User: The target is a MSMEG_0570 family protein from an unclassified Picosynechococcus.

Target sequence: MPAVTFDIVWPDGSQDQFYSPSTVVHDYFQAGQYYGLTDFVHRSQTALTLASKRVEQRYGRPCSLALKQLQYIEQKANKFTDQPKAQVRILADDTEFD

Starting nanobody, numbered sequentially: QVQLVESGGGVVQPGRSLRLSCAASGSTDFISIMGWYRQAPGKQRELVASIPVYLKLTNYADSVKGRFTISRDNSKNTMYLQMNSLKPEDTAVYYCYAAELLGPKGSDLDYYIYWGQGTQVTVSS

Structure prediction before any mutation:
């Protein structure tokens, strides 16, 4: 399955590269867009859970990287819950699919 | 499918406390939010409290802030509502709900809402 990577900017300006084993992530995020913290987490939850289930359907086991990515997002996002208008930005880098 | 089972309702005197529980079972992987609504006789169902699954960012109705606390035990798929300093105005059927994220809908997200059967809370002398 084609893998996707993209960069994000957290509310404090720090950057992370996020990995998805499935192109389904492009249904949930657009390059250059800002997402509220809760909205970003909900989109990440669904996209990474779907990506892991697609891997499981094809290869017989869940994608451990996708599930670890979701755990990381949970831990990082919870550092910003005291900022009710915090946003996460998807960088305008080209993350075109294969 | 998701099943929700509430417990902990009852009859109590004003000023006392109750703790409601809601156990979720079934296909819960896409549940993104859980929470409580209540409905008093002759009134519309209203939000009491909600909590996202992956964020420590709770929401409360103004009428319950400082008195009610929502929490979640992720390991048991169980949500709790601690209700302190109960008032007659809190008398209602309390419904647990869970929001399953279905996917994108335009610029927004599409959700399906599961409801529990309700548990009666009565605050009276």
């Amino acid at each position: 399955m084609p893998a996707v990577t993209f960069d994000i900017v957290w509310p404090d300006g720090s950057q992370d590269q996020f990995y998805s084993p499935s192109t389904v992530v492009h249904d949930y995020f657009q390059a250059g867009q800002y997402y509220g913290l809760t909205d970003f987490v909900h989109r990440s939850q669904t996209a990474l859970t779907l990506a892991s289930k697609r891997v499981e359907q094809r290869y017989g086991r869940p994608c451990s990287l996708a599930l670890k990515q979701l755990q990381y997002i949970e831990q990082k996002a919870n550092k910003f819950t005291d900022q009710p208008k915090a946003q996460v930005r998807i960088l305008a880098d080209d993350t075109e699919f294969d | 499918q998701v099943q929700l089972v509430e417990s902990g309702g009852g009859v109590v005197q004003p000023g006392r406390s109750l703790r409601l529980s809601c156990a979720a079972s079934g296909s819960t992987d896409f549940i993104s939010i859980m929470g409580w609504y209540r409905q008093a006789p002759g009134k519309q169902r209203e939000l009491v409290a909600s909590i996202p699954v992956y964020l420590k960012l709770t929401n409360y109705a103004d009428s319950v802030k400082g008195r009610f606390t929502i929490s979640r035990d992720n390991s048991k798929n169980t949500m709790y509502l601690q209700m302190n300093s109960l008032k007659p105005e809190d008398t209602a059927v309390y419904y647990c709900y869970a929001a399953e994220l279905l996917g994108p809908k335009g610029s927004d997200l599409d959700y399906y809402i599961y409801w529990g059967q309700g548990t009666q809370v009565t605050v009276s002398s």

Expert: Every structure and effect here is a prediction, and none rests on a binding measurement.

User: What does S32K do to the nanobody?

Expert: Ser32, in CDR1, lies against the target's His42 and hydrogen-bonds to its Gln45. Lysine is predicted to weaken binding greatly, and no reliable pose emerges. Its long, charged side chain probably cannot fit where serine sits.

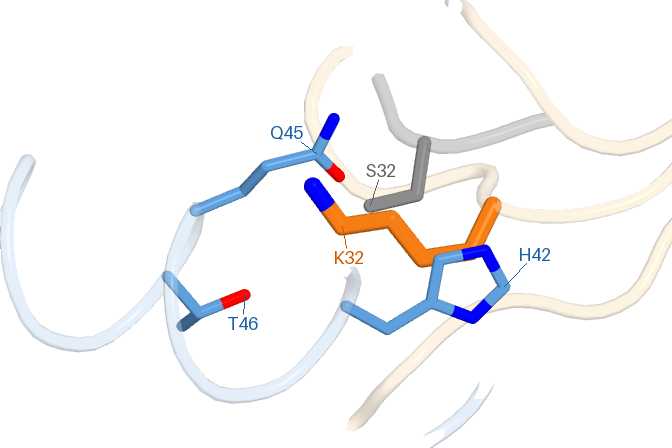
S32K near His42, Gln45 and Thr46, with the old side chain gray, the new one orange and target residues blue. In every panel, a dashed line is a polar contact in that particular model; the text goes by what most predictions agree on, which may be fewer bonds.

User: And F30T/P104K?

Expert: Phe30 in CDR1 covers the target's Thr46, Thr49, Leu50 and Lys53, while Pro104 in CDR3 rests on its Asp27 and Tyr28. Predicted affinity decreases, leaving the placement uncertain. Threonine may cover that helical patch too poorly, though the lysine could also be responsible.

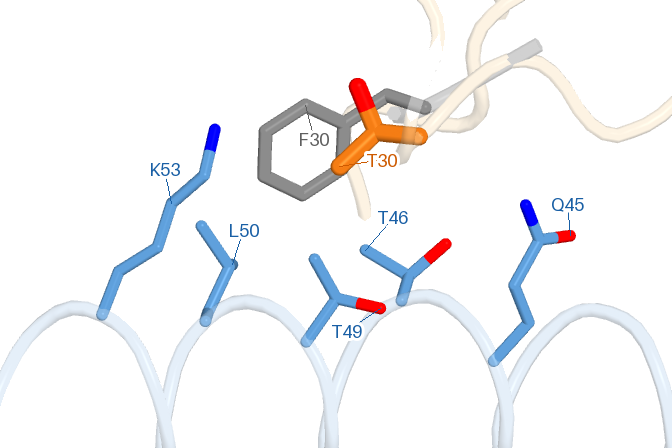
F30T beside the target's Thr46, Thr49, Leu50 and Lys53.

User: What about S32G/I33M/Y54P/L55E?

Expert: Ser32 and Ile33 both contact the target's His42. In CDR2, Tyr54 lies against its Gln45, Leu70 and Glu74, with a backbone hydrogen bond to Asn78, and Leu55 meets its Thr38, Val41 and Ala77. The set is predicted to be harmful, with no dependable pose. Putting a charge in Leu55's largely nonpolar site is one plausible cause.

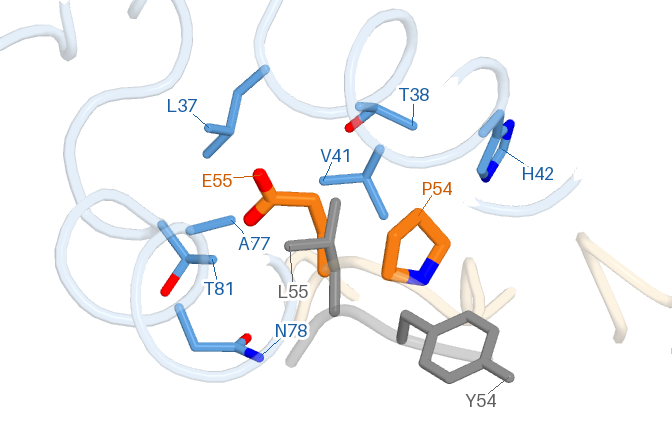
Y54P/L55E with the target's Thr38, Val41, Ala77 and Asn78.

User: How does I31H fare?

Expert: Ile31 hydrogen-bonds to the target's Gln45 through its backbone. Histidine is predicted to impair binding severely, and the complex cannot be placed with confidence. A backbone contact doesn't explain this; isoleucine may help shape CDR1.

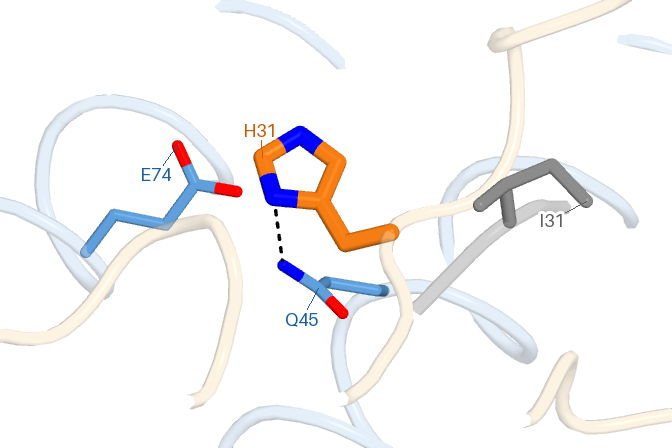
I31H near the target's Gln45 and Glu74.

User: What happens with K56T?

Expert: Lys56, in CDR2, makes a backbone hydrogen bond to the target's Asn78. Predicted affinity decreases sharply, and the binding mode becomes unclear. Threonine branches close to the backbone, which might disfavor the loop shape that this bond needs.

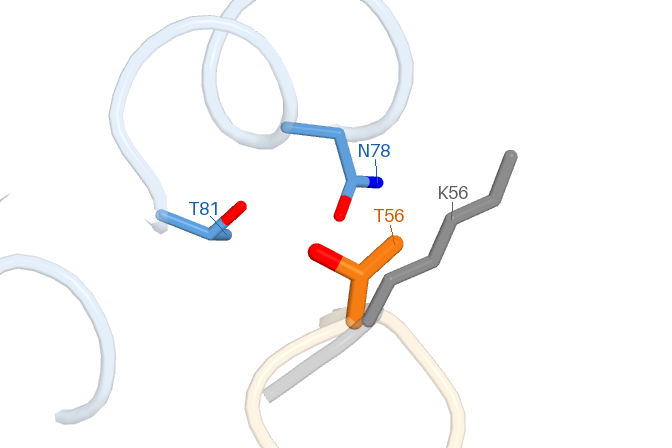
K56T beside the target's Asn78 and Thr81.

User: And Y111S?

Expert: Tyr111, in CDR3, hydrogen-bonds to the target's His42. The change is predicted to weaken binding and gives no trustworthy pose. Serine also has a hydroxyl, but is probably too short to reach the histidine.

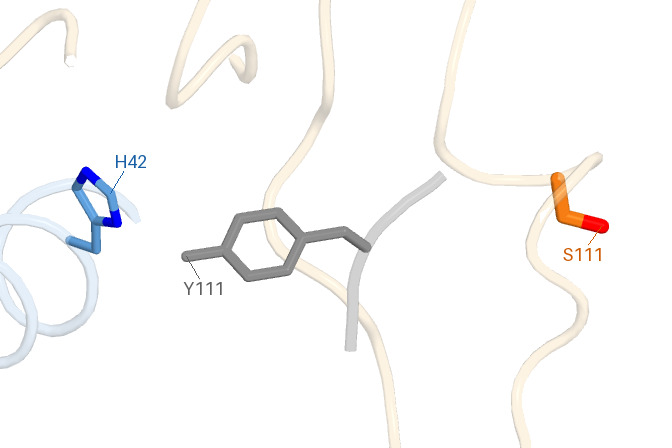
Y111S with the target's His42.

User: What comes of D29E/S32Y/Y54R/L109I?

Expert: Asp29 forms a salt bridge with the target's Lys53 and a backbone hydrogen bond to its Gln45. Ser32 meets the target's His42 and Gln45, Tyr54 its Gln45, Leu70, Glu74 and Asn78, and Leu109 its Arg43. Together the changes are predicted to be very harmful, and no convincing complex forms. Crowding at position 32 is a suspect, though none is isolated.

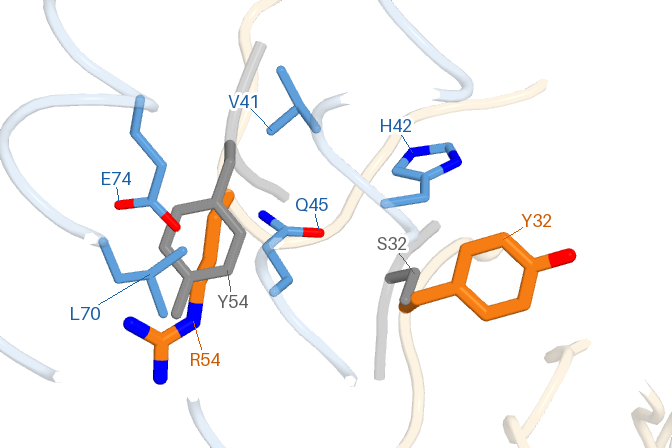
S32Y/Y54R among the target's His42, Gln45, Leu70 and Glu74.

User: How about S32E/L109A?

Expert: Ser32 sits at the target's His42 and Gln45, and Leu109 leans on its Arg43. The pair is predicted to impair binding greatly, without a settled pose. Glutamate may be too long for position 32, and alanine would offer the arginine less surface.

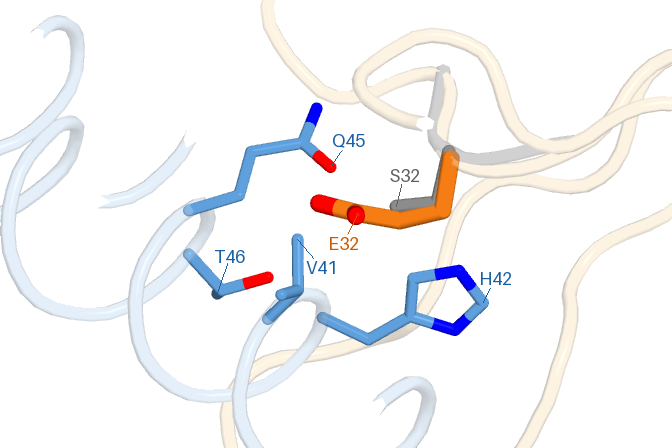
S32E near the target's His42, Gln45 and Thr46.

User: And F30T/I31G/L55I/P104K?

Expert: Phe30 covers the target's helix from Thr46 to Lys53, and Ile31's backbone bonds to its Gln45. Leu55 meets the target's Thr38, Val41 and Ala77, and Pro104 its Asp27 and Tyr28. Predicted affinity decreases, with the pose unresolved. F30T/P104K already does this without the others, so little can be inferred about I31G or L55I.

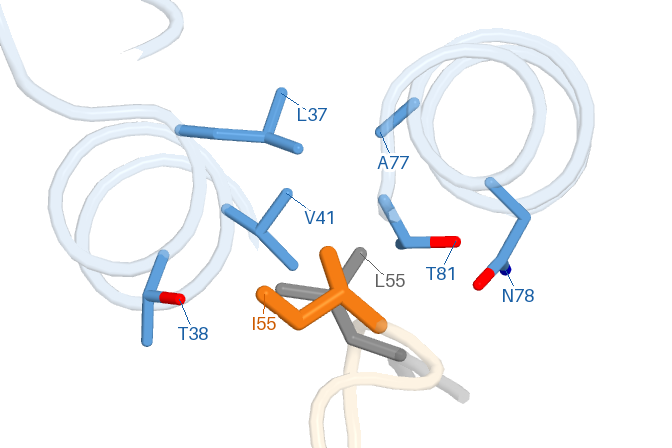
L55I beside the target's Thr38, Val41 and Ala77.

User: What does P104A do?

Expert: Pro104 rests on the target's Asp27 and Tyr28. Alanine is predicted to strengthen binding, so this becomes the best design so far. Ala104 only grazes those residues and the target's Arg43, while Leu101 loses its packing on the target's His42 and Ser107 its backbone bond to Arg43. These losses don't explain the gain; perhaps CDR3 settles more easily without the rigid proline.

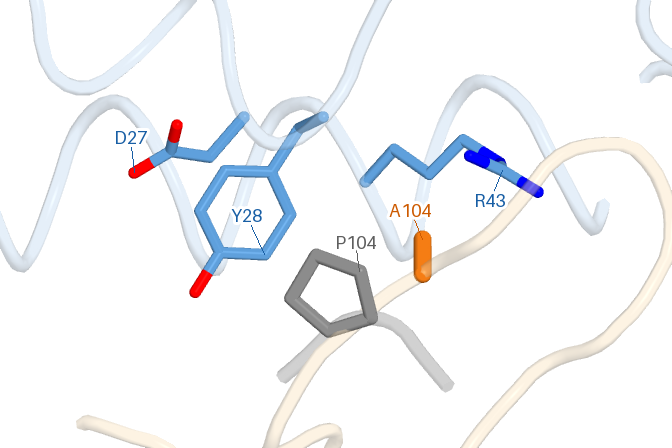
P104A with the target's Asp27, Tyr28 and Arg43.

User: Building on that, what about F30Y/I33V/L101R/G106L?

Expert: Phe30 covers the target's Thr46 to Lys53 patch, and Ile33 brushes its His42. Leu101 now lies against the target's Tyr28, Arg43 and Thr46, and Gly106's backbone bonds to that arginine. The combination is predicted to weaken binding drastically, leaving no credible pose. Arg101 might repel the target's Arg43, or leucine might strain the loop at 106.

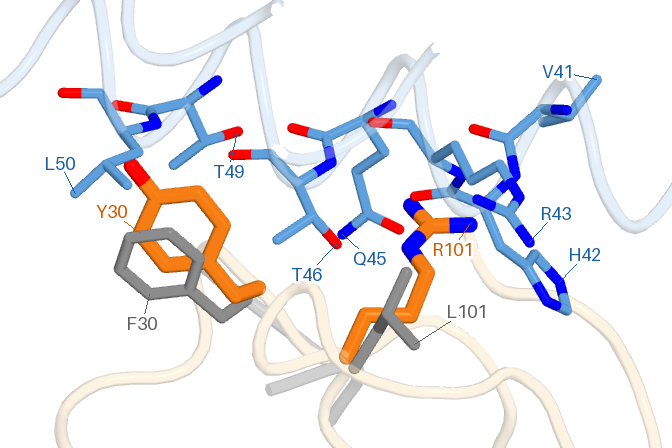
F30Y/L101R near the target's Arg43, Thr46, Thr49 and Leu50.

User: And I33L/G103P/G106S/L109Y?

Expert: Ile33 and Gly103 lightly touch the target's His42 and Tyr28, respectively, while Gly106 and Leu109 engage its Arg43. This set is predicted to be harmful. Leu33 stays marginal, Pro103 packs against Tyr28, Ser106 keeps the backbone bond, and Tyr109 moves to the target's Asp39. Ala104 also gains backbone bonds to the target's Asp27 and Arg43. Lost packing at Arg43 or a stiffer loop may outweigh the additions.

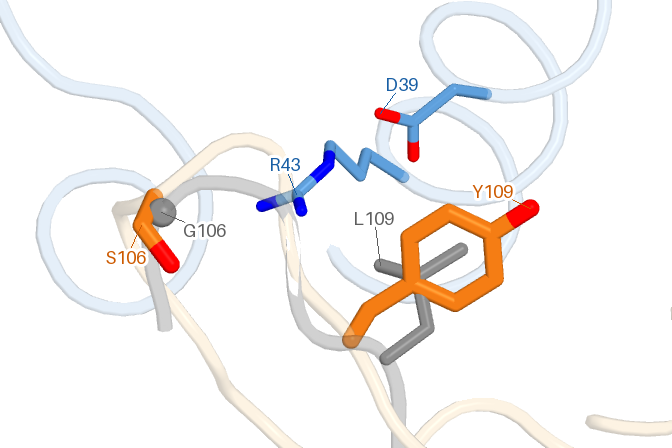
G106S/L109Y beside the target's Asp39 and Arg43.

User: What happens with S32N/Y54R?

Expert: Ser32 packs against the target's His42. Tyr54 lies along its Gln45, Leu70 and Glu74, with a backbone bond to Asn78. Predicted affinity increases greatly, making this the best design so far.

Asn32 hydrogen-bonds with the target's His42, Gln45 and Thr46, while Arg54 forms a salt bridge with its Glu74 and keeps the Asn78 bond. The backbone bond to Gln45 now comes from the nanobody's Val53 instead of Asp29 and Ile31, and Leu55 and Lys56 reach the target's Thr81. A compact amide seems to suit that polar site, and arginine complements the glutamate, but their shares cannot be separated.

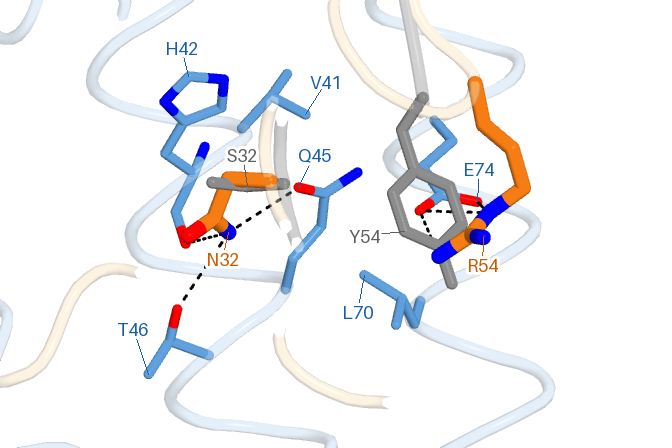
S32N/Y54R with the target's His42, Gln45, Thr46 and Glu74.

User: From there, how does L101E/L102F/G106R/S107D fare?

Expert: Leu101 packs against the target's Tyr28, Arg43 and Thr46. Leu102 skims its Tyr28, Gly106 its Gln30 and Arg43, and Ser107 its Arg43. The changes are predicted to impair binding heavily, with no reliable placement. Losing Leu101's nonpolar surface or Gly106's flexibility could be the reason.

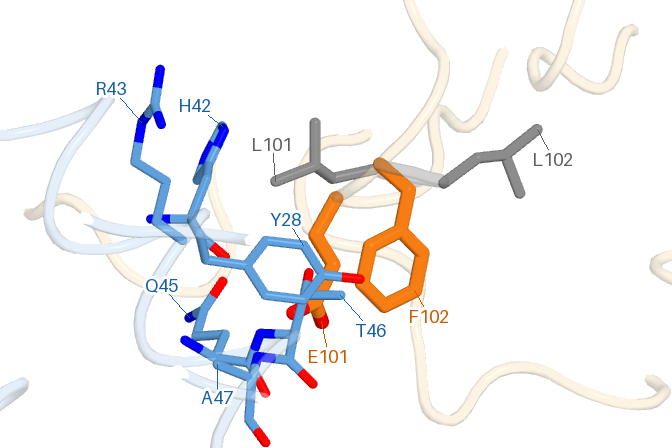
L101E/L102F near the target's Tyr28, Arg43 and Thr46.

User: And S107P?

Expert: Ser107 makes only glancing contact with the target's Arg43. Proline is predicted to be harmless, but with no clear gain it is not adopted in this round. It touches Arg43 just as lightly, and Asn32 loses a backbone bond to the target's His42. This side chain probably contributes little.

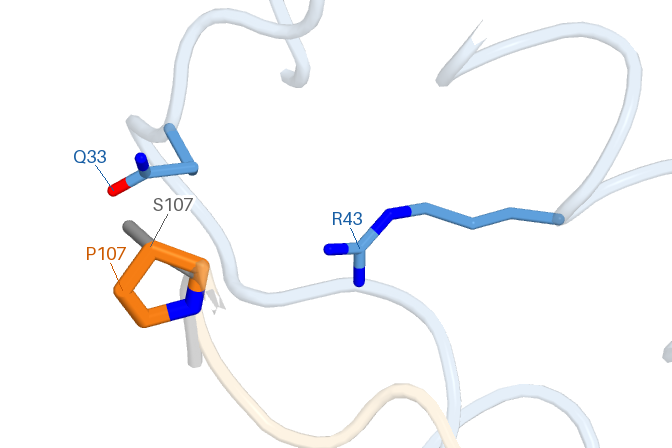
S107P beside the target's Gln33 and Arg43.

User: What about G106I?

Expert: Gly106 sits at the fringe of the target's Gln30 and Arg43. Predicted affinity decreases steeply, and the pose is left in doubt. Serine kept a pose here in an earlier combination, so the trouble may be isoleucine's branched bulk.

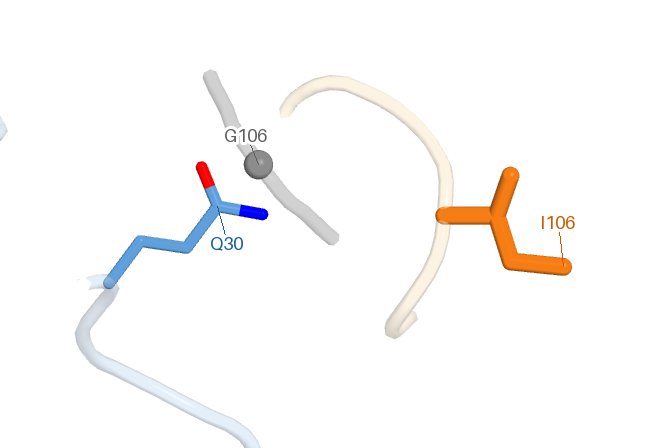
G106I near the target's Gln30.

User: What does L57Y do?

Expert: Leu57, in CDR2, rests on the target's Thr81. Tyrosine is predicted to weaken binding. It keeps that contact, but Asn32 loses a backbone bond to the target's His42, Ile33 its packing there, and Leu55 its packing on the target's Ala77. The larger ring may nudge both loops out of place.

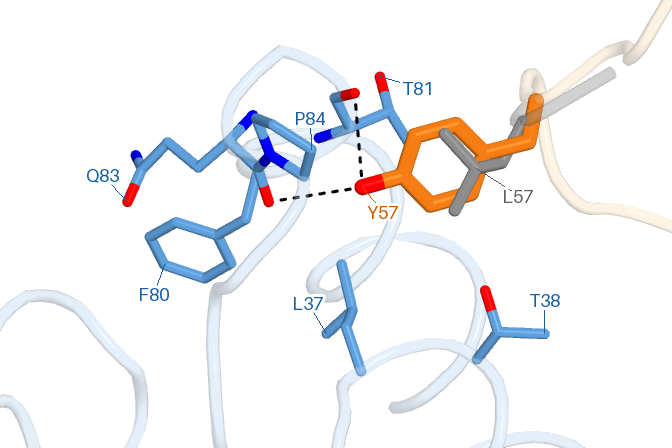
L57Y with the target's Thr38, Phe80 and Thr81.

User: And L55G/L102Y/A104G/G106Q?

Expert: Leu55 nestles among the target's Thr38, Val41, Ala77 and Thr81. Ala104 packs on its Tyr28, which Leu102 brushes, and Gly106 borders its Gln30 and Arg43. The set is predicted to be highly harmful, with no dependable complex. Emptying Leu55's site and adding bulk at 106 are both plausible causes.

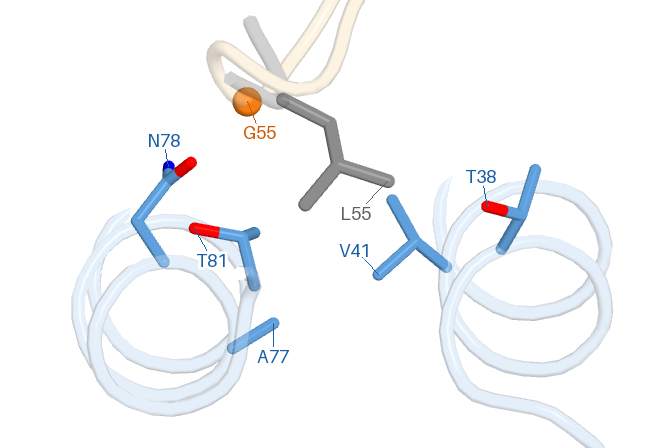
L55G among the target's Thr38, Val41, Ala77 and Thr81.

User: How about F30L/L102I/S107P/D108Y?

Expert: Phe30 covers the target's Thr46, Thr49, Leu50 and Lys53. Leu102 and Ser107 graze its Tyr28 and Arg43, respectively, and Asp108 has no lasting contact. These changes are predicted to improve binding and are kept. Leu30 covers the same patch, Ile102 still brushes Tyr28, and Pro107 and Tyr108 skim Arg43, the proline also grazing the target's Asp39. Asp29 loses its packing on Lys53 but retains the salt bridge. Leucine may fit the helix better, though the contacts don't settle the cause.

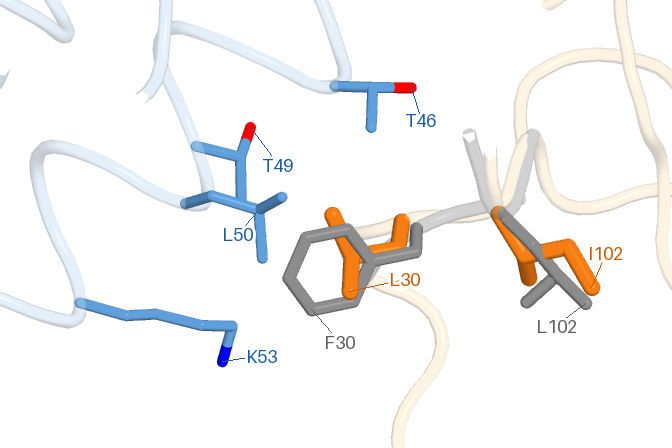
F30L/L102I, shown with the target's Thr46, Thr49, Leu50 and Lys53.

User: Which design is best overall, and what does this target want?

Expert: The best carries F30L/S32N/Y54R/L102I/P104A/S107P/D108Y. It is predicted to bind far more strongly than the starting nanobody, with a confidently modelled interface.

Its sequence: QVQLVESGGGVVQPGRSLRLSCAASGSTDLINIMGWYRQAPGKQRELVASIPVRLKLTNYADSVKGRFTISRDNSKNTMYLQMNSLKPEDTAVYYCYAAELIGAKGPYLDYYIYWGQGTQVTVSS

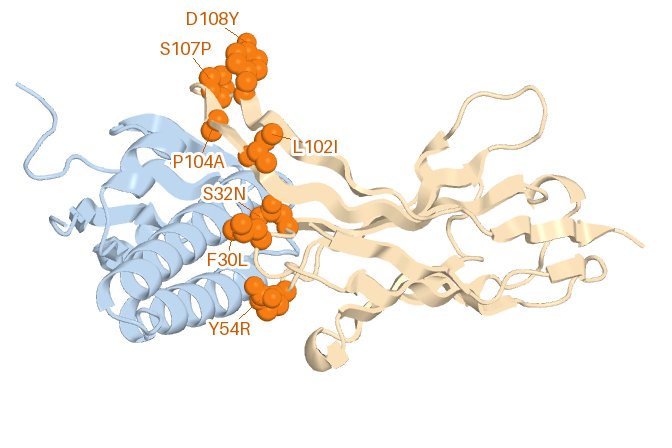
The final complex, with the target pale blue, the nanobody pale orange and side chains that differ from the start as orange spheres.

The predictions favor a compact polar residue at nanobody position 32, where asparagine bonds with the target's His42, Gln45 and Thr46, together with Arg54 opposite its Glu74. Asp29 supplies another salt bridge, to the target's Lys53, and Tyr111 offers the reach to bond with its His42.

They also favor nonpolar packing: Leu30 on the target's Thr46 to Lys53 patch, Leu55 by its Val41 and Ala77, Leu57 on its Thr81, and Leu101 and Leu109 against its Arg43. Alanine is preferred to proline at 104, and Ile31, Lys56 and Gly106 are best retained, probably for loop shape.

The predictions argue against long or bulky side chains at 32 and 106, histidine at 31, threonine at 56, tyrosine at 57 and serine at 111. Charges at 55 and 101 also look unfavorable, though that evidence comes only from combined changes.